# Mutations in a minibinder against a DUF4258 domain-containing protein

The target was a DUF4258 domain-containing protein from the Parcubacteria group.

Target sequence: MQKKNPLFPQKPALKWTMHVKGKMRFYGLSESRVKRVIAHPERAEAGIAPKTTAVMQPITKKGKITQEIWVMYQDKKTQRTIITAWRYPGKSPVRETIPIPGNIRDELQREGYLT

Starting binder sequence: SEEERELRRLVERIVERAARERERRFRETGDPELVDQAADEAFAEVTERGGGYDPELLARLFGELADERFLEYLRERARERAAQ

Predicted starting complex, target first:
């Protein structure tokens, strides 16, 4: 019996969904900003769908957190799909689930990402 | 509710102002960090002025506005293609 050998790891190819592009346009988030949140998160949580990760960077002004930038993505082998992104006003409490807006959760459910 | 409608109008006004500032900064600098900062400032203003509301409600209103703006964009593109 022969196992697959991961001797040749690759940087994951990024896929930007039409959904996240729409969110990025509204929330004013460049691809560069999204990549930085993924690379250097202050918090990393399980996302709300199978095999997803949600990451966050806060924005601070005058020593106070004014908002959080959240990004949720899914990894498959050599592909990373950036599923959604949003801004949360202020500092979110740490809870069992991430502070994902209800409309975004509803959209992901309709698209078959949940359960 | 009337409170939710007032909050929605506040968010719309601030976000629209920011969209024009983002366009100006892109045109003048081409620097995505400066463009992103305009949005950072706008959403900080919304948080400050909307601080009497549940943050979860505010976050949901953001998302709903984002969806509406994206749908409007798609409809406008469809009208443009039909006119070609």
């Amino acid at each position: 019996m022969q196992k697959k050998n991961p001797l040749f790891p690759q940087k994951p190819a990024l896929k930007w969904t039409m959904h996240v592009k729409g969110k990025m346009r509204f929330y004013g988030l460049s691809e560069s900003r999204v990549k930085r949140v993924i690379a250097h998160p202050e918090r990393a949580e399980a996302g709300i769908a199978p095999k997803t990760t949600a990451v966050m960077q806060p924005i601070t002004k005058k020593g106070k957190i004014t908002q959080e930038i959240w990004v949720m993505y899914q990894d498959k082998k050599t592909q990373r799909t950036i599923i959604t992104a949003w801004r949360y006003p202020g500092k979110s409490p740490v809870r069992e689930t991430i502070p994902i807006p209800g409309n975004i959760r509803d959209e992901l459910q309709r698209e078959g990402y949940l359960t | 509710s009337e409170e939710e409608r007032e909050l929605r109008r506040l968010v719309e006004r601030i976000v629209e102002r920011a969209a024009r500032e983002r366009e100006r900064r892109f045109r003048e600098t081409g620097d995505p960090e400066l463009v992103d900062q305009a949005a950072d400032e706008a959403f900080a203003e919304v948080t400050e002025r909307g601080g009497g509301y549940d943050p979860e409600l505010l976050a949901r209103l953001f998302g709903e506005l984002a969806d509406e703006r994206f749908l409007e964009y798609l409809r406008e593109r469809a009208r443009e293609r039909a006119a070609q």

All structures and effects on binding described here were predicted by computer, and none was measured.

## Trial 1: E56Q

The E56Q mutation, in the binder's third helix, left computed binding about level with the starting design, which remained the incumbent. The glutamate had formed a hydrogen bond with target Y88 and a salt bridge with target R95. Glutamine, similar in size but neutral, kept only a glancing contact with Y88. Those polar interactions apparently contributed little, perhaps because water competes well for such partners.

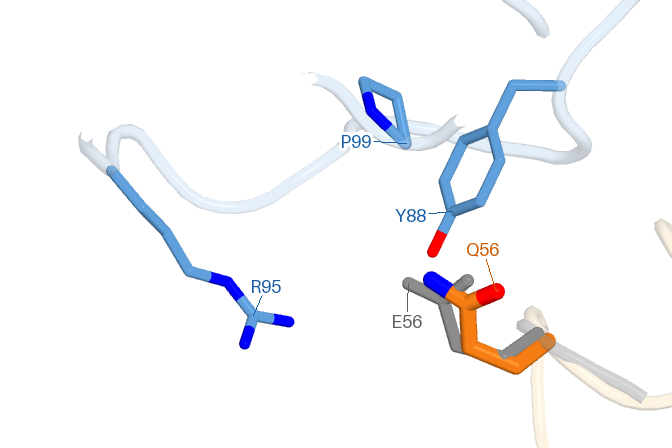
E56Q near target Y88, R95 and P99, with the old side chain in gray, the new one in orange and the target's residues in blue. In every panel, a dashed line is a polar contact in that particular model; the text counts only contacts that most of the models share.

## Trial 2: E41Y

With E41Y in the second helix, the modelled interface deteriorated sharply. The glutamate had only grazed target K61, and the tyrosine found no consistent partner. The binder shifted: its V15 and R22 left target F26 and G28, and its D36 lost a salt bridge to target R33, although binder F43 and D67 picked up contacts. The local contacts hardly explain so large an effect, but removing an acid near a basic surface may have helped unsettle the pose.

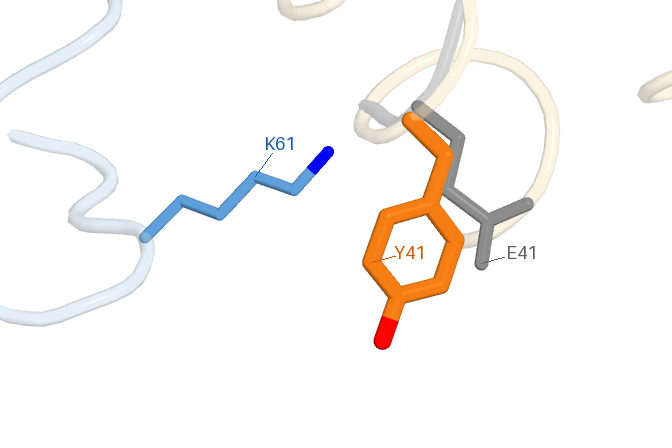
E41Y shown with target K61.

## Trial 3: A44L

Computed binding held roughly steady under A44L, and the incumbent stayed. This second-helix alanine had rested against target T66, and leucine did the same without reaching any new partner. There seemed to be room for a larger side chain, but no pocket to reward it.

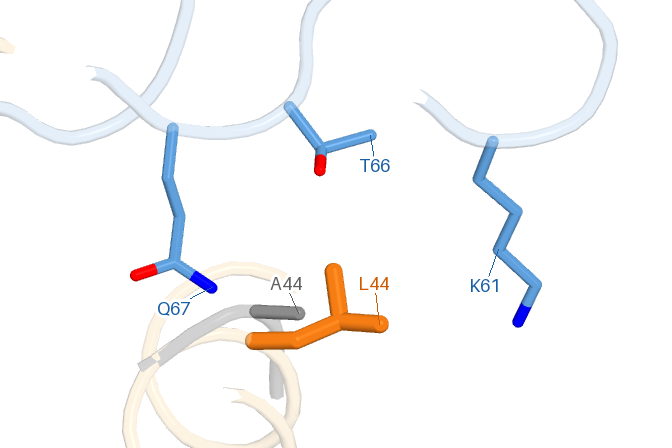
A44L beside target K61, T66 and Q67.

## Trial 4: A44S

A44S likewise made no appreciable difference to the modelled interface and was not kept. The serine replaced alanine's nonpolar contact with hydrogen bonds to target T66 and Q67. Meanwhile, binder D40 lost touch with target I59, and the backbone of binder G63 lost its hydrogen bond to target Y27. Gains and losses may have cancelled, although the leucine result also suggested that this position was simply permissive.

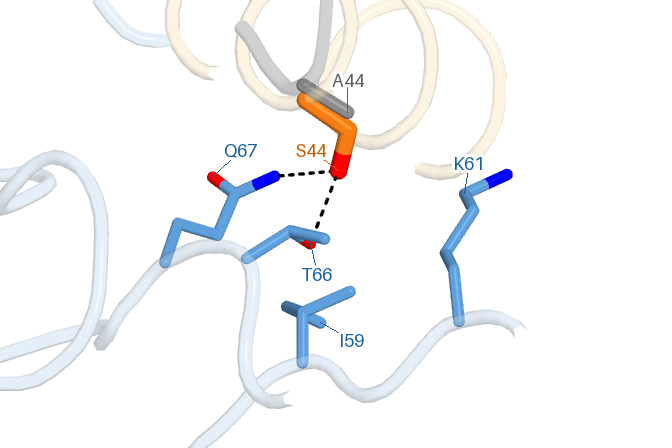
A44S among target I59, K61, T66 and Q67.

## Trial 5: D40H

Computed binding fell steeply with D40H. In the incumbent, this second-helix aspartate had made salt bridges to target R33 and R87, lain against target I59 and hydrogen-bonded through its backbone to target Q67. The variant could not be placed on the target with confidence, so its contacts were unknown. Histidine is bulkier and usually neutral, which probably made it a poor replacement for a carboxylate shared between arginines.

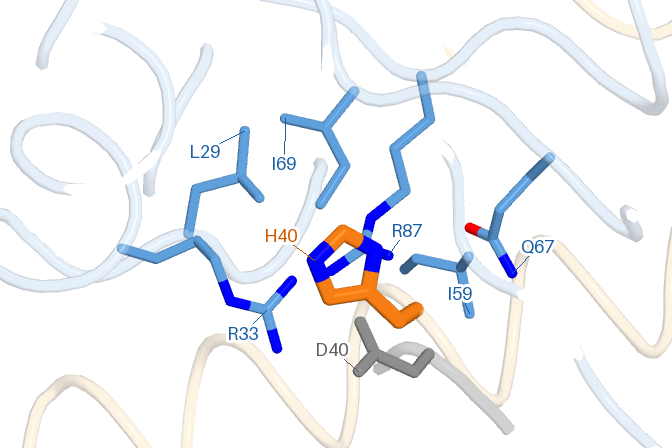
D40H laid onto the earlier design's pose, with target L29, R33, I59, Q67, I69 and R87.

## Trial 6: L65Y

L65Y, in the third helix, lowered computed binding. The leucine had leaned on target F26, whereas the tyrosine made no lasting contact with the target. Binder F43 also left F26, gaining target Q67, Y88 and P89. Binder F62 lost target P89, and binder D67 lost its hydrogen bond to target N103. The rigid ring may have fitted poorly where leucine had helped organize the nonpolar side chains around F26.

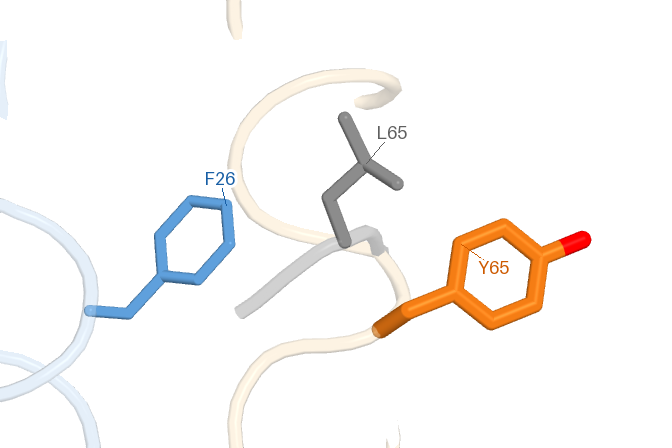
L65Y next to target F26.

## Trial 7: L65F

The modelled interface also deteriorated with L65F. Like tyrosine, phenylalanine failed to keep leucine's contact with target F26. The pose moved, separating binder V15 from F26 and binder R22 from target G28, and breaking the salt bridge between binder D36 and target R33. New contacts from binder D36 and F43 did not compensate. Since both aromatics lost ground, the size or shape of the ring was a likelier cause than tyrosine's hydroxyl.

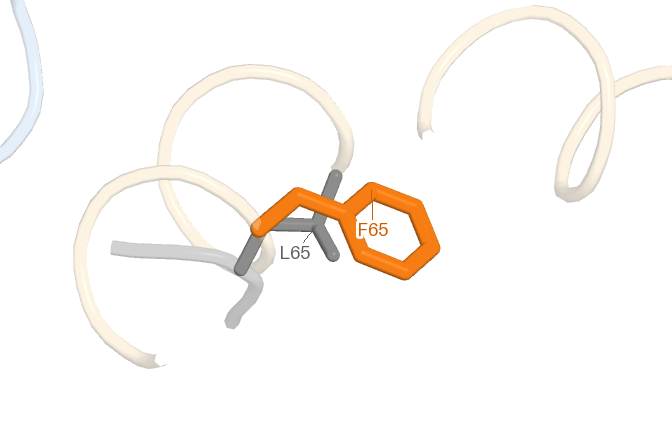
L65F with the old binder laid onto the new pose, where no target residue is close enough to be drawn.

## Trial 8: R22N

A large drop in computed binding followed R22N, in the first helix. The arginine had lain against target G28, which the shorter asparagine scarcely reached. Binder F43 lost target F26, while binder A59 gained target P89. These modest changes did not fully explain the drop. Asparagine is also much less favorable in a helix than arginine, so the cost may have come partly from within the binder.

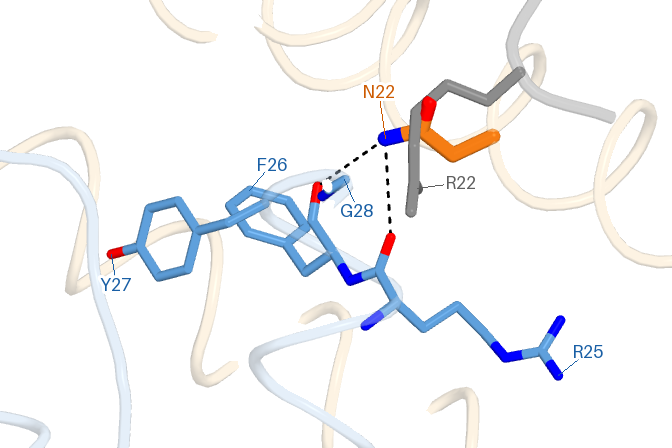
R22N near target R25, F26, Y27 and G28, with the old binder laid onto the new pose.

## Trial 9: F43K

F43K sent computed binding down severely. The phenylalanine, on the second helix, had nestled against target F26, Y27 and R87, and the lysine variant yielded no reliable placement. The mutation removed a ring suited to aromatic neighbors and to the flat face of an arginine. It also introduced a positive charge where target R87 could repel it, and either change could have contributed.

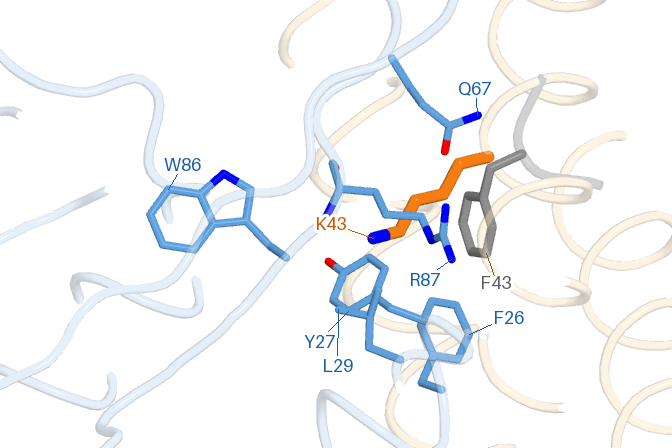
F43K laid onto the earlier design's pose, with target F26, Y27, L29, Q67, W86 and R87.

## Trial 10: D40L

Under D40L, the modelled interface deteriorated badly. The aspartate's salt bridges to target R33 and R87 were impossible for leucine, and the variant's position on the target became uncertain. Although target I59 offered a nonpolar neighbor, this result and the histidine one suggested that the site depended mainly on pairing with the arginines.

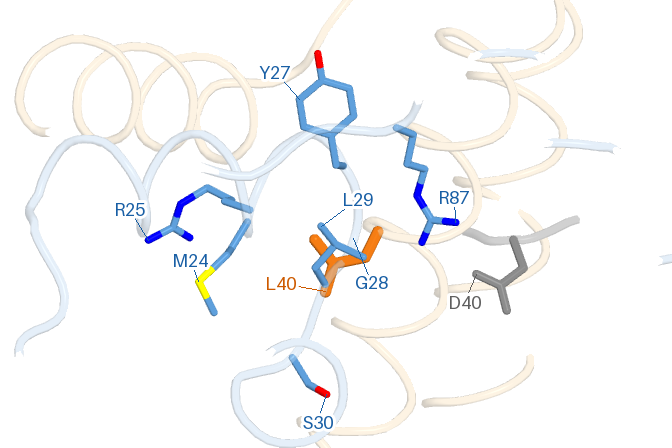
D40L laid onto the earlier design's pose, with target M24, R25, Y27, G28, L29, S30 and R87.

## Trial 11: D67K

D67K, in the third helix, raised computed binding, and the variant became the incumbent. The aspartate had made a salt bridge with target K23 and a hydrogen bond with target N103, but it also sat close to the negative charge of target E107. Lysine gave up those bonds and lay against E107, though near the positive charge of target R110. Binder Y73 gained a contact with target R25.

Relieving the repulsion with E107 may have outweighed the losses, and lysine's greater liking for helices may have helped. Both residues had a like-charged neighbor, so charge alone was an incomplete explanation.

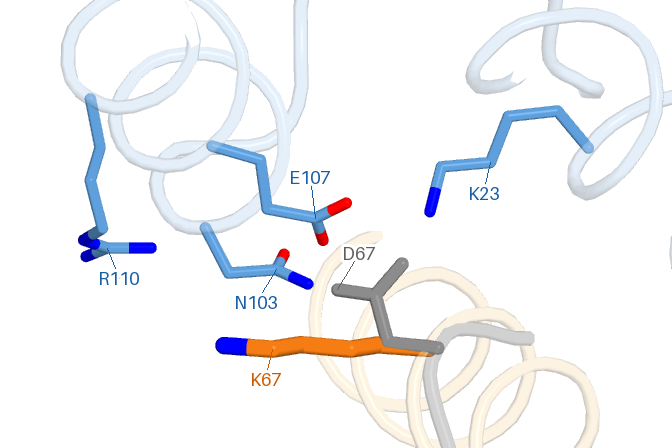
D67K among target K23, N103, E107 and R110.

## Trial 12: V15E

Adding V15E to the D67K incumbent made the modelled interface much worse. This first-helix valine had touched target F26, and the glutamate still did. However, binder F43 left F26 while gaining target Q67 and P89, binder R22 lost target G28, and binder E56 lost its hydrogen bond to target Y88. A carboxylate is costly to shield from water, and placing one in this nonpolar cluster probably disturbed the surrounding fit.

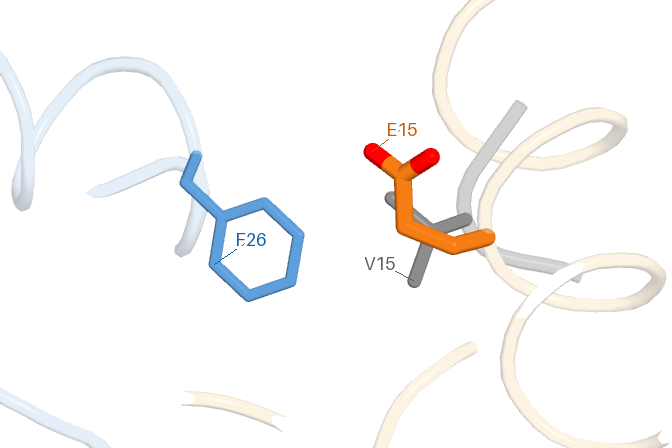
V15E beside target F26.

## Trial 13: F43W

Computed binding went down heavily with F43W. Phenylalanine had contacted target F26, Y27 and R87, whereas tryptophan lay against target Q67, R87, Y88 and P89. Binder D36 also lost its close packing with target S30. Being aromatic was evidently not enough. Taken with the lysine result, this suggested a site sensitive to shape as well as polarity, where the larger ring may have been hard to accommodate.

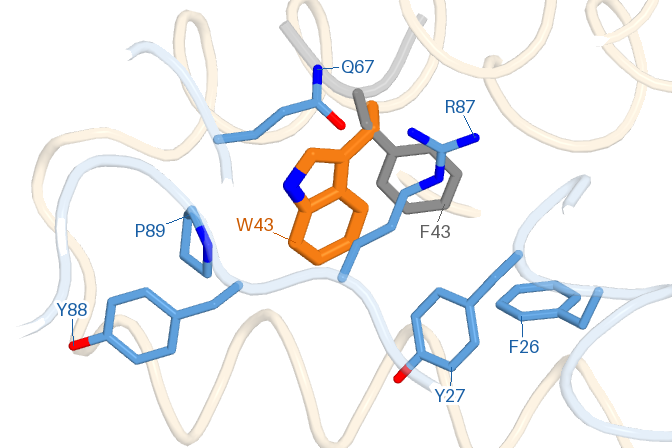
F43W among target F26, Y27, Q67, R87, Y88 and P89.

## Trial 14: A39F

With A39F in the second helix, computed binding went up, and the new incumbent carried both A39F and D67K. Alanine had reached only target G28, while phenylalanine extended across target F26, Y27 and G28. Glycine has no side chain, so it plausibly left room for a ring to approach the backbone and the aromatic residues next to it.

The surroundings adjusted. Binder V15 and F43 left target F26, and binder R22 left G28. In return, binder F43 gained target Q67, binder D36 gained target L29, and binder E33 made a salt bridge with target R33. Similar losses had accompanied poorer variants, but here the new ring appeared to take over the vacated surface. Binder F43 now had the same partners that tryptophan had found, so those partners alone could not explain the F43W result.

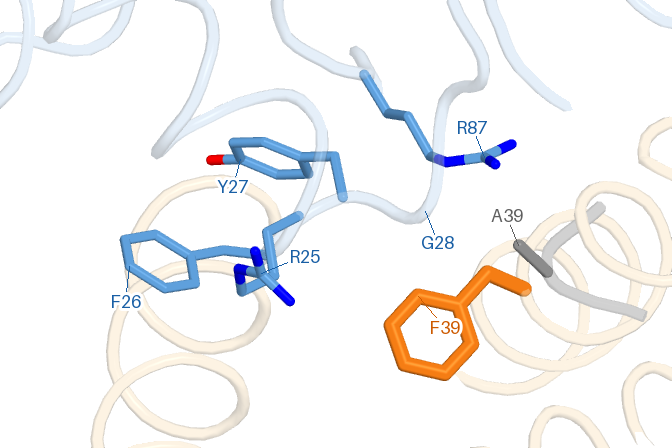
A39F with target R25, F26, Y27, G28 and R87.

## Trial 15: F43E

The modelled interface suffered greatly from F43E. In the new incumbent, the phenylalanine had been seated against target Q67, R87, Y88 and P89, and the glutamate variant had no dependable binding position. An acid might have paired with R87, but that possibility did not make up for the lost ring. With both charges and tryptophan faring poorly, phenylalanine's size and nonpolar surface seemed to be what mattered.

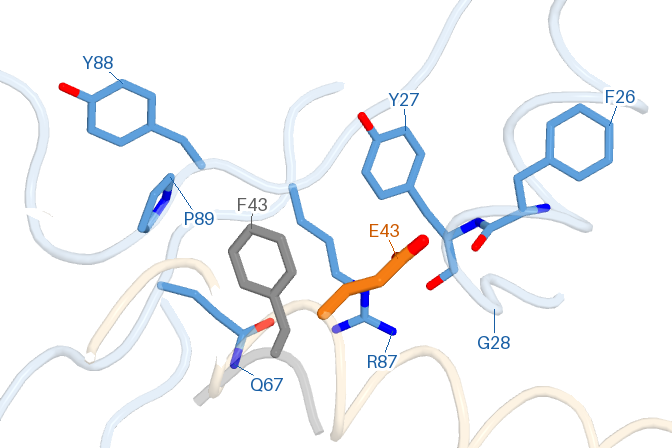
F43E laid onto the earlier design's pose, with target F26, Y27, G28, Q67, R87, Y88 and P89.

## Trial 16: D40N

D40N produced a steep decline in computed binding. The aspartate had still been bridging target R33 and R87, and the asparagine variant could not be positioned with any assurance. Asparagine nearly matches aspartate in shape and can form hydrogen bonds, but it is neutral. This was the clearest evidence that the site needed negative charge, an inference that also fitted histidine and leucine.

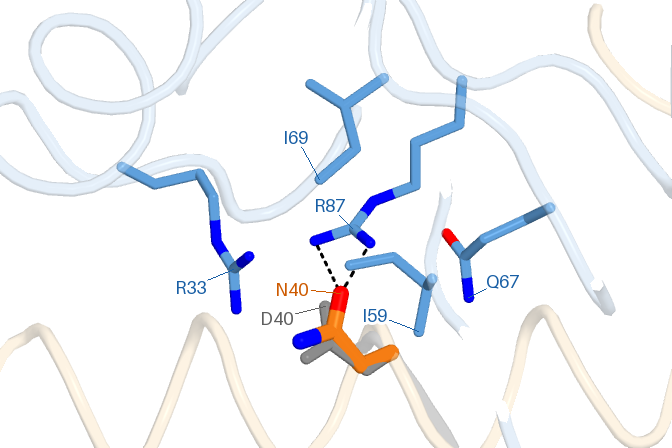
D40N near target R33, I59, Q67, I69 and R87.

## Trial 17: F39E

Computed binding dropped far below the incumbent's with F39E. The ring had covered target F26, Y27 and G28, while the glutamate kept G28 and touched target R87, without a salt bridge. Binder E33 also lost its salt bridge to target R33. Neither alanine nor glutamate reached the target's aromatic residues from here, which supported the idea that covering them was the source of phenylalanine's advantage.

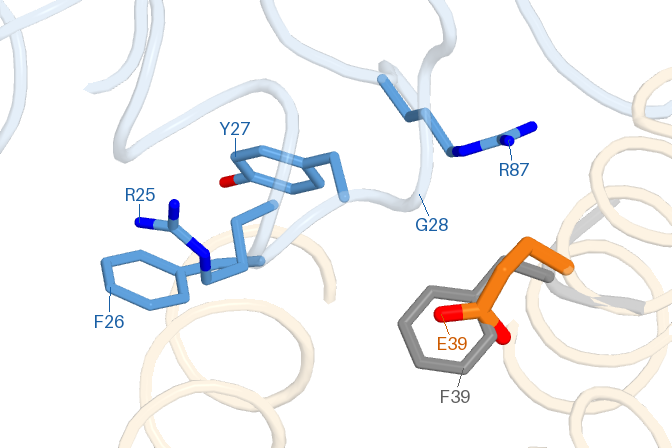
F39E with target R25, F26, Y27, G28 and R87.

## Trial 18: E33D

E33D left the modelled interface essentially as good as before, and the incumbent was retained. This second-helix glutamate had made salt bridges with target R33 and R36. The shorter aspartate kept only the one to target R36, and binder D36 lost its bridge to target R33. The exact arrangement of these ion pairs seemed to matter little, although the trial did not test removing the charge.

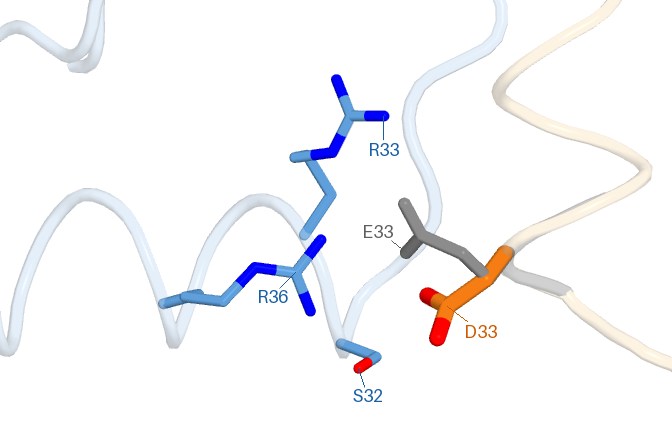
E33D near target S32, R33 and R36.

## The best design

The best design carried A39F and D67K. Its computed binding was far above that of the starting design, and its interface was predicted with confidence. In this complex, binder K67 lay against target F26, so its earlier contact with target E107 was not a fixed feature.

Final binder sequence: SEEERELRRLVERIVERAARERERRFRETGDPELVDQAFDEAFAEVTERGGGYDPELLARLFGELAKERFLEYLRERARERAAQ

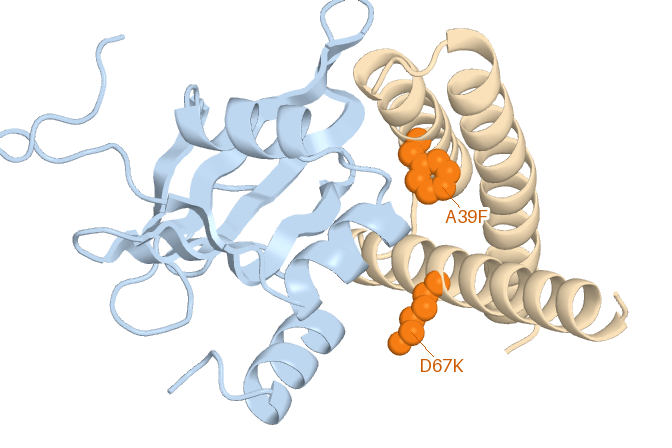
The whole final complex, with the target in pale blue, the binder in pale orange and the side chains that differ from the start as orange spheres.

## What this target wants from a binder

The predictions favored an interface centered on binder positions 39, 40 and 43. Position 39 did best with phenylalanine spread over target F26, Y27 and G28. Position 40 called for aspartate between target R33 and R87, with every replacement tried causing a large predicted loss. Position 43 preferred phenylalanine, finally seated against target Q67, R87, Y88 and P89, over either charge or a larger ring.

Around that center, the predictions favored lysine over aspartate at binder position 67. Binder F62, A66 and F70 lined the target's R25 to Y27 stretch, binder P55 and L58 met target P89, and binder D36 engaged target S30 and R33, although none of these was mutated. The substitutions tried at binder positions 33, 44 and 56 were tolerated without gain.

The changes to avoid, by these predictions, were neutralizing binder D40, placing a charge at binder position 15, 39 or 43, introducing an aromatic ring at 41 or 65, and shortening binder R22 to asparagine. Binder V15, R22, E41 and L65 made no steady target contact in the final complex, yet all had been sensitive in earlier designs, so the predictions favored leaving them in place.